A tryptophan on one of the target's helices marks this site, in a nonpolar patch with leucine, isoleucine, valine and phenylalanine. The target is a Panacea domain-containing protein from Pseudomonadota, possibly a single domain of it, and the binder is a nanobody. All structures and binding effects here are model predictions, and experiments might show something different.

Target sequence: MTPLKLQKMVFYADAWYMALNGDRELIPDQFEAWVHGPVVRELYNRFSDYKWRAIDEEIRCPELPGEVKKHLDEIYQVFGGYSAWELEQMTHQEKPWLMAREGVPDGATCQNVIDKKVTAAFYRAMAS

Starting nanobody: EVQLVESGGGLVQAGGSLRLSCVASGIIVEDHVLAWYRQPPGNERDWVATIFRAIKHSADSVKGRFTVSRDNAKNTLYLQMNSLEPEDTATYYCWDRENKIWGQGTLVTVSS

Structure prediction before any mutation:
Amino acid sequence: MTPLKLQKMVFYADAWYMALNGDRELIPDQFEAWVHGPVVRELYNRFSDYKWRAIDEEIRCPELPGEVKKHLDEIYQVFGGYSAWELEQMTHQEKPWLMAREGVPDGATCQNVIDKKVTAAFYRAMAS
Amino acid sequence: EVQLVESGGGLVQAGGSLRLSCVASGIIVEDHVLAWYRQPPGNERDWVATIFRAIKHSADSVKGRFTVSRDNAKNTLYLQMNSLEPEDTATYYCWDRENKIWGQGTLVTVSS
């Protein structure tokens, strides 16, 4: 899994968690509306040395609450088969990223925060 | 033996709505990644939507207009199609990813 793909998978995991669990965040981190889709800055800094390569370091699987583990498995089953580019294109056509980029020229860098209330409402509407 | 049987297709005016059904046997629909595909006349099959448990994802061309859902008690997958356009004319198939099994298809024709 590349760093870009990891960012998108984490975004969808948090988005659907909030949509299905009364706006409770899966993670406390904020997403910024970067050119290539939603990004957690701290996660970007953690894996930036991989650039376009797959992350190949050994990462210990933490103990997670059973419902969180189930949620992450479901996210992986639905989204894990897409390329990073496909996931990027998906986020570019969805309100959370688009709304945070409102007024920003195409291709311009920005660090605008994606509003998690907008995210939760958007995917909740898809779930119903 | 795993079978998927689609129904609910037909002729509808542009702007109209239809609900497709896919009744499954030999699997528990809640436990499988299931999808709708469509094949427009003279074209390849295109992915429409996927569902697994509570998580859903749909193609950009149908996002906001089509909704995939499931009724676990009836072991049935649904596709609710709203704001239909002539470009939605196709044979619609349900698909079980784990077994790689297709249904027979149901034809949807949207007239202008």
């Amino acid at each position: 899994m590349t760093p870009l793909k990891l960012q998108k998978m984490v975004f969808y995991a948090d988005a659907w968690y909030m949509a299905l669990n009364g706006d409770r965040e899966l993670i406390p981190d904020q997403f910024e509306a970067w050119v290539h889709g939603p990004v957690v800055r701290e996660l970007y800094n953690r894996f930036s040395d991989y650039k376009w390569r797959a992350i190949d370091e050994e990462i210990r699987c933490p103990e997670l609450p059973g419902e969180v583990k189930k949620h992450l498995d479901e996210i992986y089953q639905v989204f894990g088969g897409y390329s990073a580019w496909e996931l990027e294109q998906m986020t570019h056509q969805e309100k959370p990223w688009l709304m945070a980029r409102e007024g920003v020229p195409d291709g311009a860098t920005c660090q605008n925060v994606i509003d998690k209330k907008v995210t939760a409402a958007f995917y909740r509407a898809m779930a119903s | 033996e795993v079978q998927l049987v689609e129904s609910g297709g037909g002729l509808v005016q542009a702007g109209g709505s239809l609900r497709l059904s896919c009744v499954a046997s030999g699997i528990i629909v809640e436990d499988h990644v299931l999808a709708w595909y469509r094949q427009p006349p003279g074209n390849e099959r295109d992915w429409v939507a996927t569902i697994f448990r509570a998580i859903k994802h749909s193609a950009d061309s149908v996002k906001g207009r089509f909704t995939v859902s499931r009724d676990n008690a009836k072991n049935t997958l649904y596709l609710q199609m709203n704001s239909l356009e002539p470009e939605d004319t196709a044979t619609y198939y349900c698909w079980d990813r784990e077994n790689k099994i297709w249904g027979q298809g149901t034809l949807v024709t949207v007239s202008s």

Numbering runs sequentially along each chain and follows no antibody scheme. The binder's CDR2 loop, including positions 52 to 58, lies across the target's W16 patch. Mutations are always in the binder, and the starting design is the initial running best.

## Variant 1: positions 52 and 57

F to N at position 52 comes with H to I at position 57. F52 rests on the target's E74, Q77 and V78, while H57 touches F79, Y82 and M90 and hydrogen-bonds to Y82. Predicted affinity is about unchanged, so the starting design stays.

N52 hydrogen-bonds to Q77 and the E74 backbone, and I57 meets V78, F79 and Y82. Elsewhere, binder V33 settles against Q77 and binder A54 leaves L20. Gains and losses may cancel.

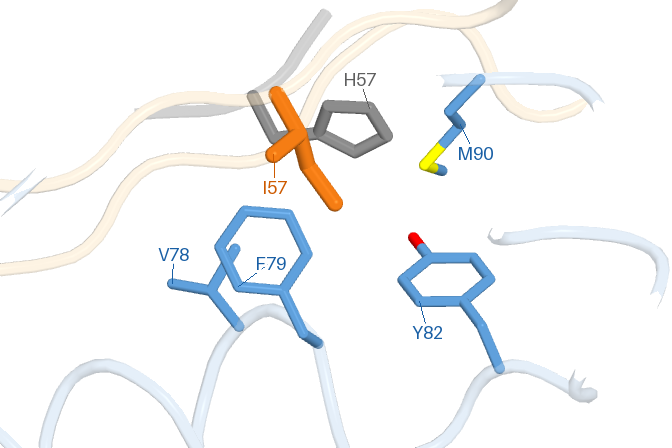
H to I at position 57, with the old side chain gray, the new one orange, and target V78, F79, Y82 and M90 blue. These views use one predicted model apiece and draw its polar contacts as dashes; the description keeps to bonds found in a majority of the models.

## Variant 2: positions 52 and 53

This variant pairs F to V at position 52 with R to E at position 53. F52 covers target E74, Q77 and V78; R53 forms a salt bridge with E74, close to the like-charged K70. Predicted binding is much weaker.

The model cannot place the binder reliably. Repulsion from E74 and the loss of the ring are both plausible causes.

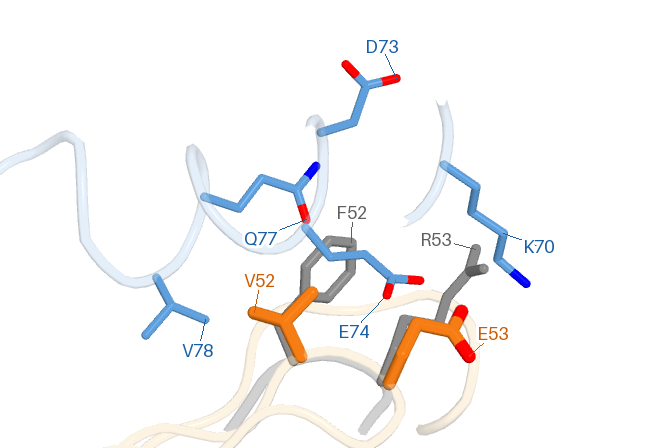
F to V at position 52 and R to E at position 53, near target K70, E74, Q77 and V78.

## Variant 3: positions 54 and 58

The mutations are A to K at position 54 and S to Y at position 58. A54 touches target L20, and S58 has no lasting contact. Predicted affinity rises, and this becomes the running best.

K54 still lies against L20, while Y58 reaches target M126. Aromatic rings pack well on methionine, which may help, but the two effects cannot be separated.

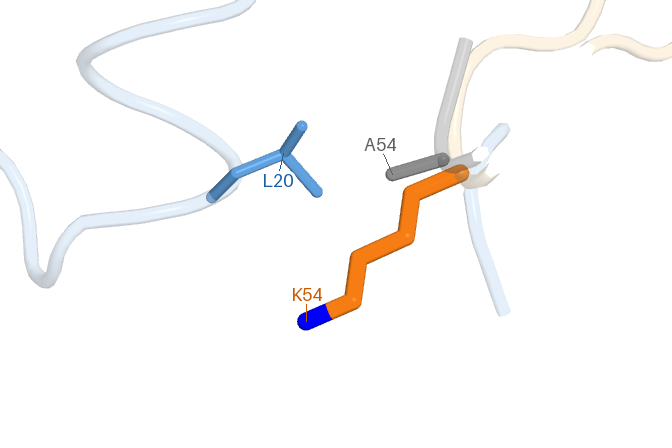
A to K at position 54, beside target L20.

## Variant 4: positions 53 and 58

R to N at position 53 accompanies Y to S at position 58, replacing the partners of target E74 and M126. By the model, this variant is less likely to bind.

N53 offers E74 a neutral hydrogen bond in place of a salt bridge, S58 makes no stable contact, and binder F52 loses target V78. Either mutation could be responsible.

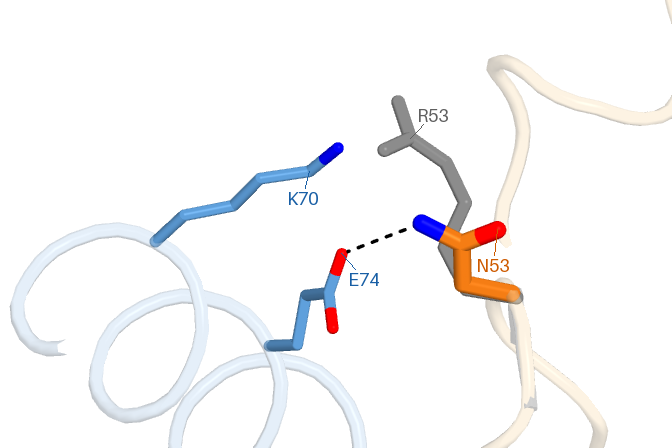
R to N at position 53, with target K70 and E74.

## Variant 5: positions 33 and 58

V to I at position 33, in CDR1, joins Y to D at position 58. V33 only grazes target Q77, and Y58 lies on M126. Predicted affinity falls.

I33 sits more firmly on Q77, but D58 loses M126. Both variants that remove Y58 fare worse, which suggests the ring is useful, though each has another mutation.

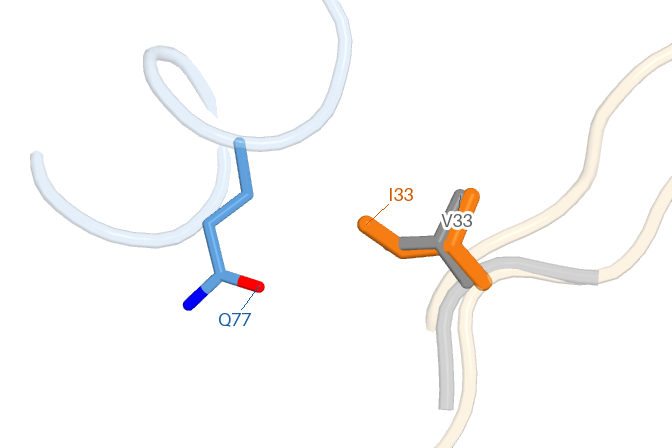
V to I at position 33, next to target Q77.

## Variant 6: position 33

V to L at position 33 lengthens the side chain that grazes target Q77. Predicted binding is stronger, and L33 is carried forward with K54 and Y58.

L33 brushes both Q77 and V78. It may fill the edge of the interface better, but such light contacts do not fully explain the gain.

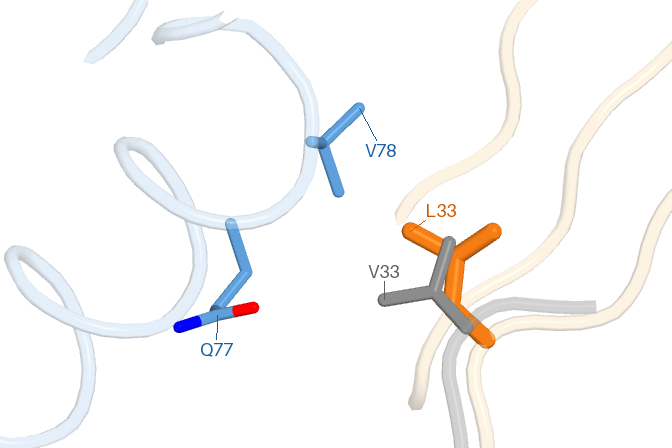
V to L at position 33, near target Q77 and V78.

## Variant 7: position 52

F to Y at position 52 adds a hydroxyl to the ring lying on target E74, Q77 and V78. Predicted affinity holds steady, and F52 stays.

Y52 keeps those partners, and binder R53 is no longer close to target K70. The hydroxyl appears tolerated but finds no hydrogen bond to the target.

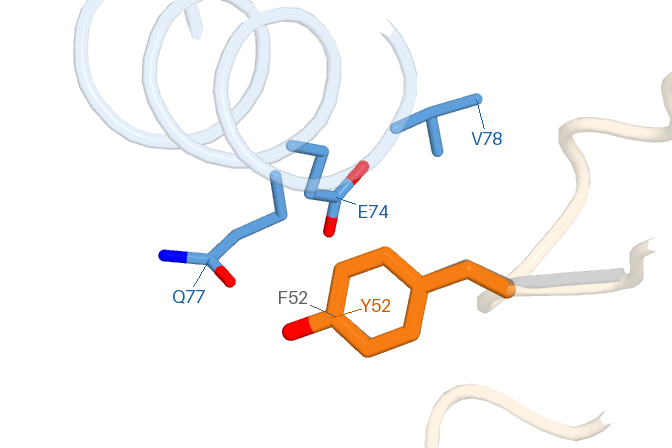
F to Y at position 52, against target E74, Q77 and V78.

## Variant 8: position 30

E to D at position 30 shortens a CDR1 residue with no regular target contact. The model finds binding about as likely as before, so E30 remains.

D30 keeps the charge and also stays clear of the target, which probably explains the indifference.

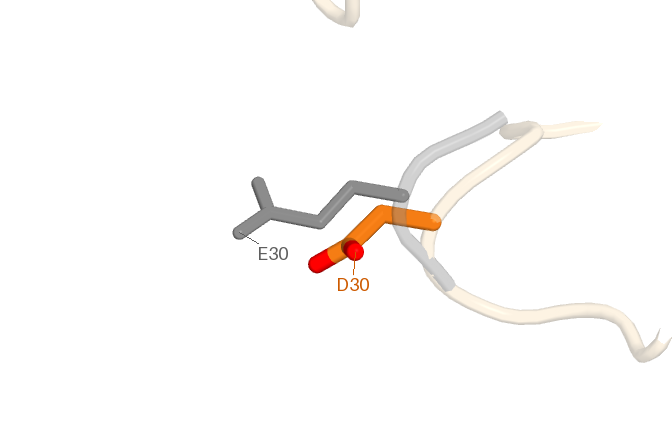
E to D at position 30, with no target residue close enough to draw.

## Variant 9: position 33

L to T at position 33 puts a small polar residue where leucine brushes target Q77 and V78. Predicted binding weakens.

T33 and binder E98 both gain hydrogen bonds to Q77, while binder R97 loses its bond to that side chain. The new bonds may merely compete with an existing one, and the nonpolar touch on V78 is gone.

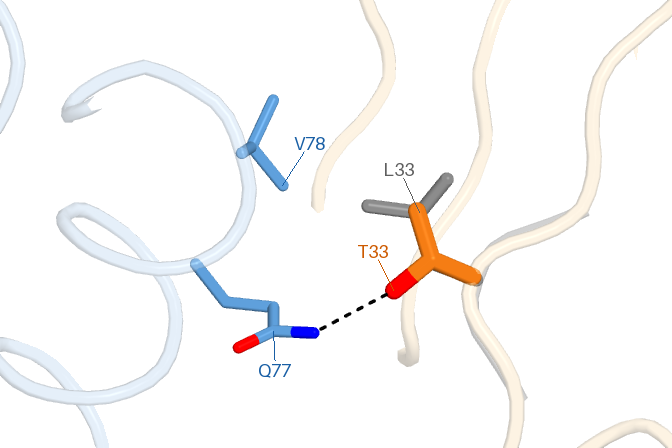
L to T at position 33, beside target Q77 and V78.

## Variant 10: position 55

I to W at position 55 changes the residue nestled among target W16, E74, I75, V78 and F79. Predicted affinity drops sharply.

No trustworthy bound arrangement emerges. Tryptophan is hydrophobic too, but probably too bulky for a hollow that fits isoleucine.

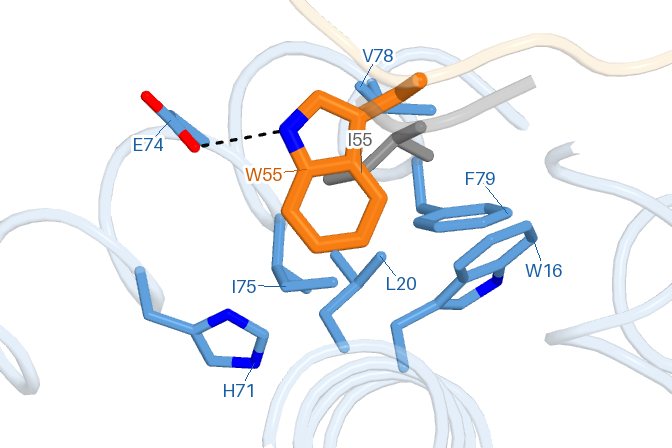
I to W at position 55, among target W16, L20, E74, I75, V78 and F79.

## Variant 11: position 54

The mutation is K to W at position 54, where lysine leans on target L20. The model rates this variant far less likely to bind.

Its placement is uncertain. Alanine and flexible lysine both fit here, so a broad, rigid ring may simply lack room.

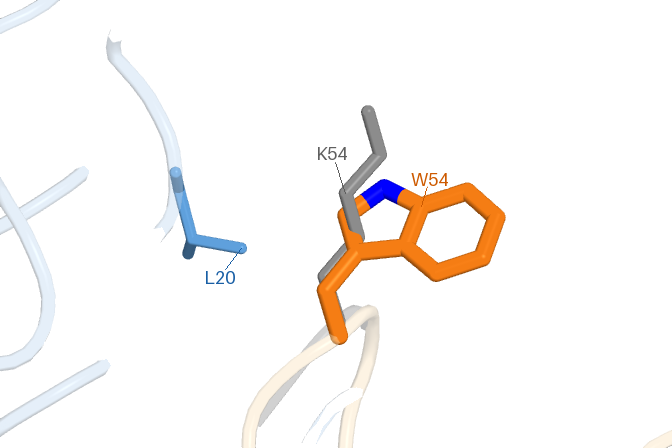
K to W at position 54, next to target L20.

## Variant 12: position 53

R to F at position 53 replaces the arginine that pairs with target E74 near K70. Predicted binding is weaker.

F53 still touches E74 but cannot form a salt bridge. Together with the variants carrying E53 and N53, this suggests that a positive charge is worthwhile despite the nearby K70.

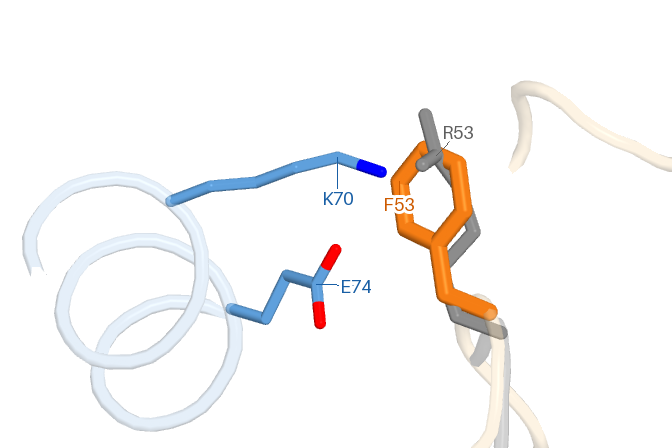
R to F at position 53, near target K70 and E74.

## Variant 13: positions 55 and 56

I to Y at position 55 comes with K to Y at position 56. I55 fills the target's W16 patch, and K56 touches A127 and hydrogen-bonds to its backbone. Predicted affinity falls steeply.

The model settles on no convincing complex. Crowding at position 55 would echo the tryptophan result, though losing K56 may also contribute.

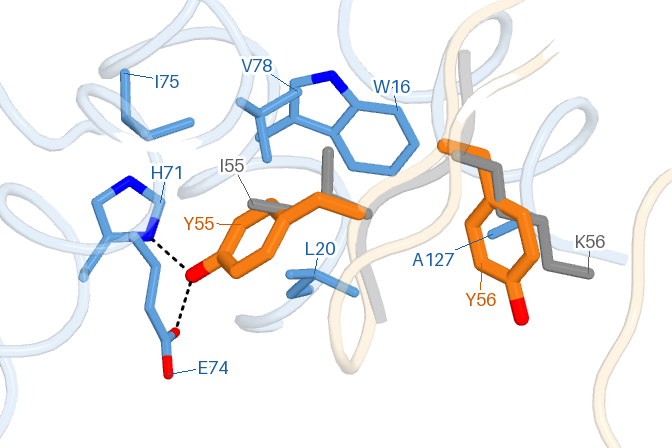
I to Y at position 55 and K to Y at position 56, with target W16, I75, V78 and A127.

## Variant 14: position 57

H to I at position 57 is now made alone. H57 contacts target F79, Y82 and M90, with a hydrogen bond to Y82. Predicted affinity rises, and I57 joins the running best.

I57 gives up that bond and M90, but adds V78 while keeping F79 and Y82. This greasy surface seems to prefer nonpolar packing. N52 may have masked the benefit in variant 1, although the background also differs.

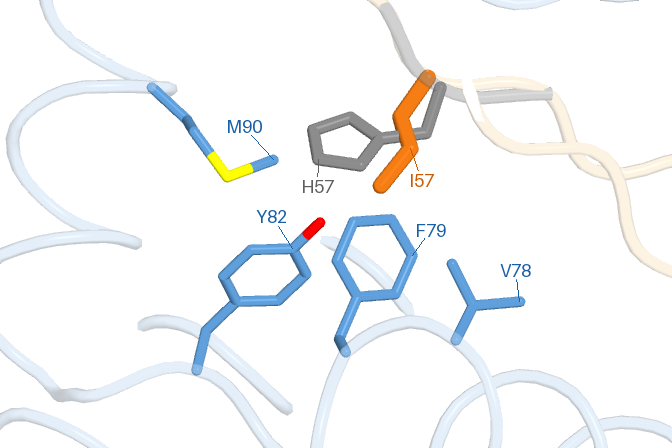
H to I at position 57, among target V78, F79, Y82 and M90.

## Variant 15: positions 52 and 58

F to Y at position 52 is combined with Y to P at position 58. The old rings lie on target E74, Q77 and V78, and on M126, respectively. Predicted binding is far weaker.

Both new residues keep those partners, so the contacts do not explain the drop. Since Y52 alone was neutral earlier, proline is the likelier cause, perhaps by straining the backbone.

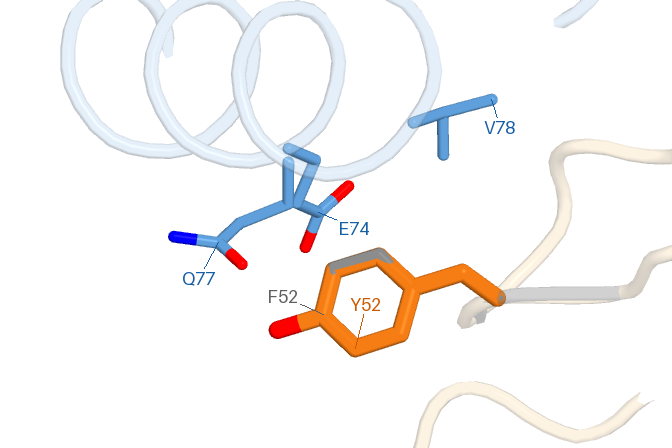
F to Y at position 52, beside target E74, Q77 and V78.

## Variant 16: positions 56 and 57

This variant has K to D at position 56 and I to V at position 57. K56 now hydrogen-bonds to the backbone of target A127 and S128, and I57 covers V78, F79 and Y82. Binding becomes much less likely, by the model.

The complex is too uncertain to read contacts from. Aspartate cannot donate lysine's hydrogen bonds and valine covers less surface, so either may matter.

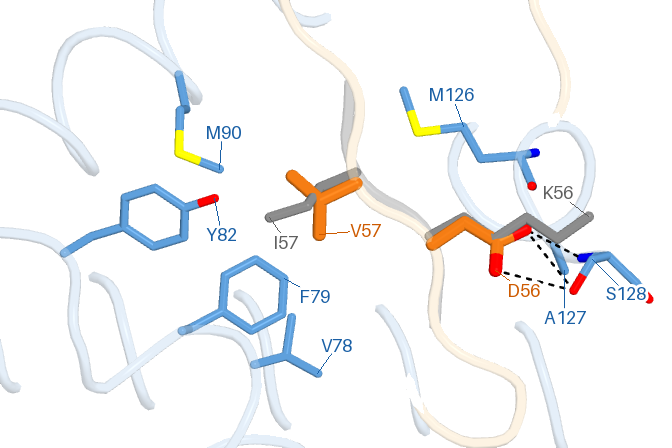
K to D at position 56 and I to V at position 57, with target V78, F79, Y82, A127 and S128.

## Variant 17: position 28

I to T at position 28 alters a CDR1 residue that has no consistent target contact. Predicted affinity is essentially the same, and I28 stays.

T28 likewise stays off the target, so its polarity probably has little bearing on the interface.

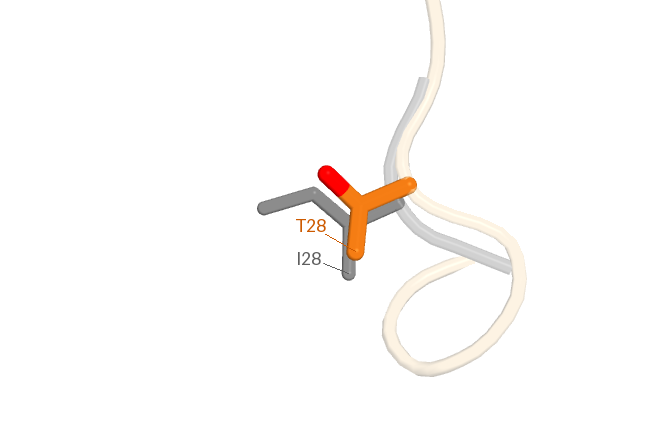
I to T at position 28, with no target residue near enough to show.

## Variant 18: position 55

I to E at position 55 introduces an acid where isoleucine contacts target W16, E74, I75 and V78. A large fall in predicted affinity follows.

The model finds no dependable placement. Burying a charge among nonpolar residues, beside the like-charged E74, is probably costly.

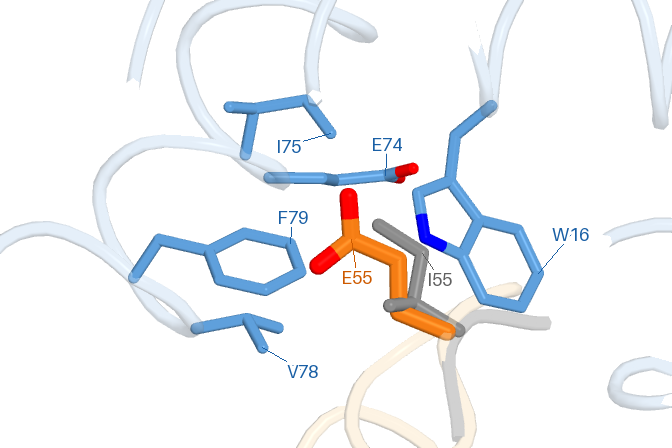
I to E at position 55, laid onto the earlier design's pose, with target W16, E74, I75, V78 and F79.

## What this target wants

The overall best is variant 14, which carries L33, K54, I57 and Y58. Its predicted binding is far stronger than the starting design's, and its interface is modelled with confidence.

Final nanobody: EVQLVESGGGLVQAGGSLRLSCVASGIIVEDHLLAWYRQPPGNERDWVATIFRKIKIYADSVKGRFTVSRDNAKNTLYLQMNSLEPEDTATYYCWDRENKIWGQGTLVTVSS

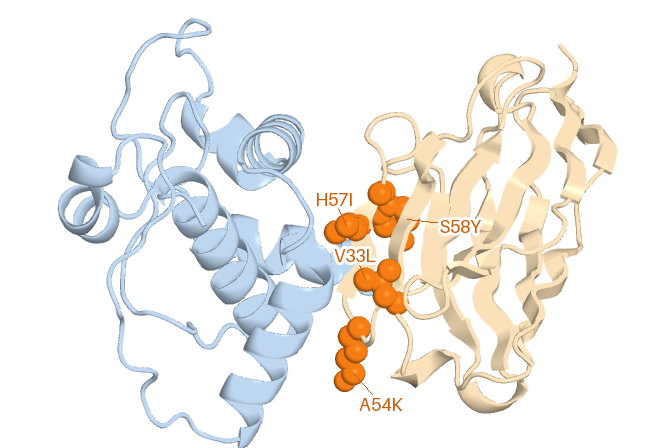
The whole final complex, with the target pale blue, the binder pale orange, and side chains that differ from the start as orange spheres.

The predictions favor a nonpolar CDR2 core: binder I55 against target W16, I75 and V78, and I57 against V78, F79 and Y82. Around it, they favor F or Y at position 52 over E74, Q77 and V78, and leucine at position 33. K54 on target L20 and Y58 on M126 help as a pair.

At the polar rim, the favored design keeps binder R53 beside target E74, although their salt bridge is not evident in the final model. K56 bonds to the backbone of target A127 and S128. Binder D60, K63 and R97, never mutated, meet target Q93, E94 and Q77, respectively.

The predictions argue against large rings at positions 54 and 55, an acid at 55, threonine at 33 and, probably, proline at 58 or loss of the positive charge at 53 or 56. The mutations tried at positions 28 and 30 make little difference.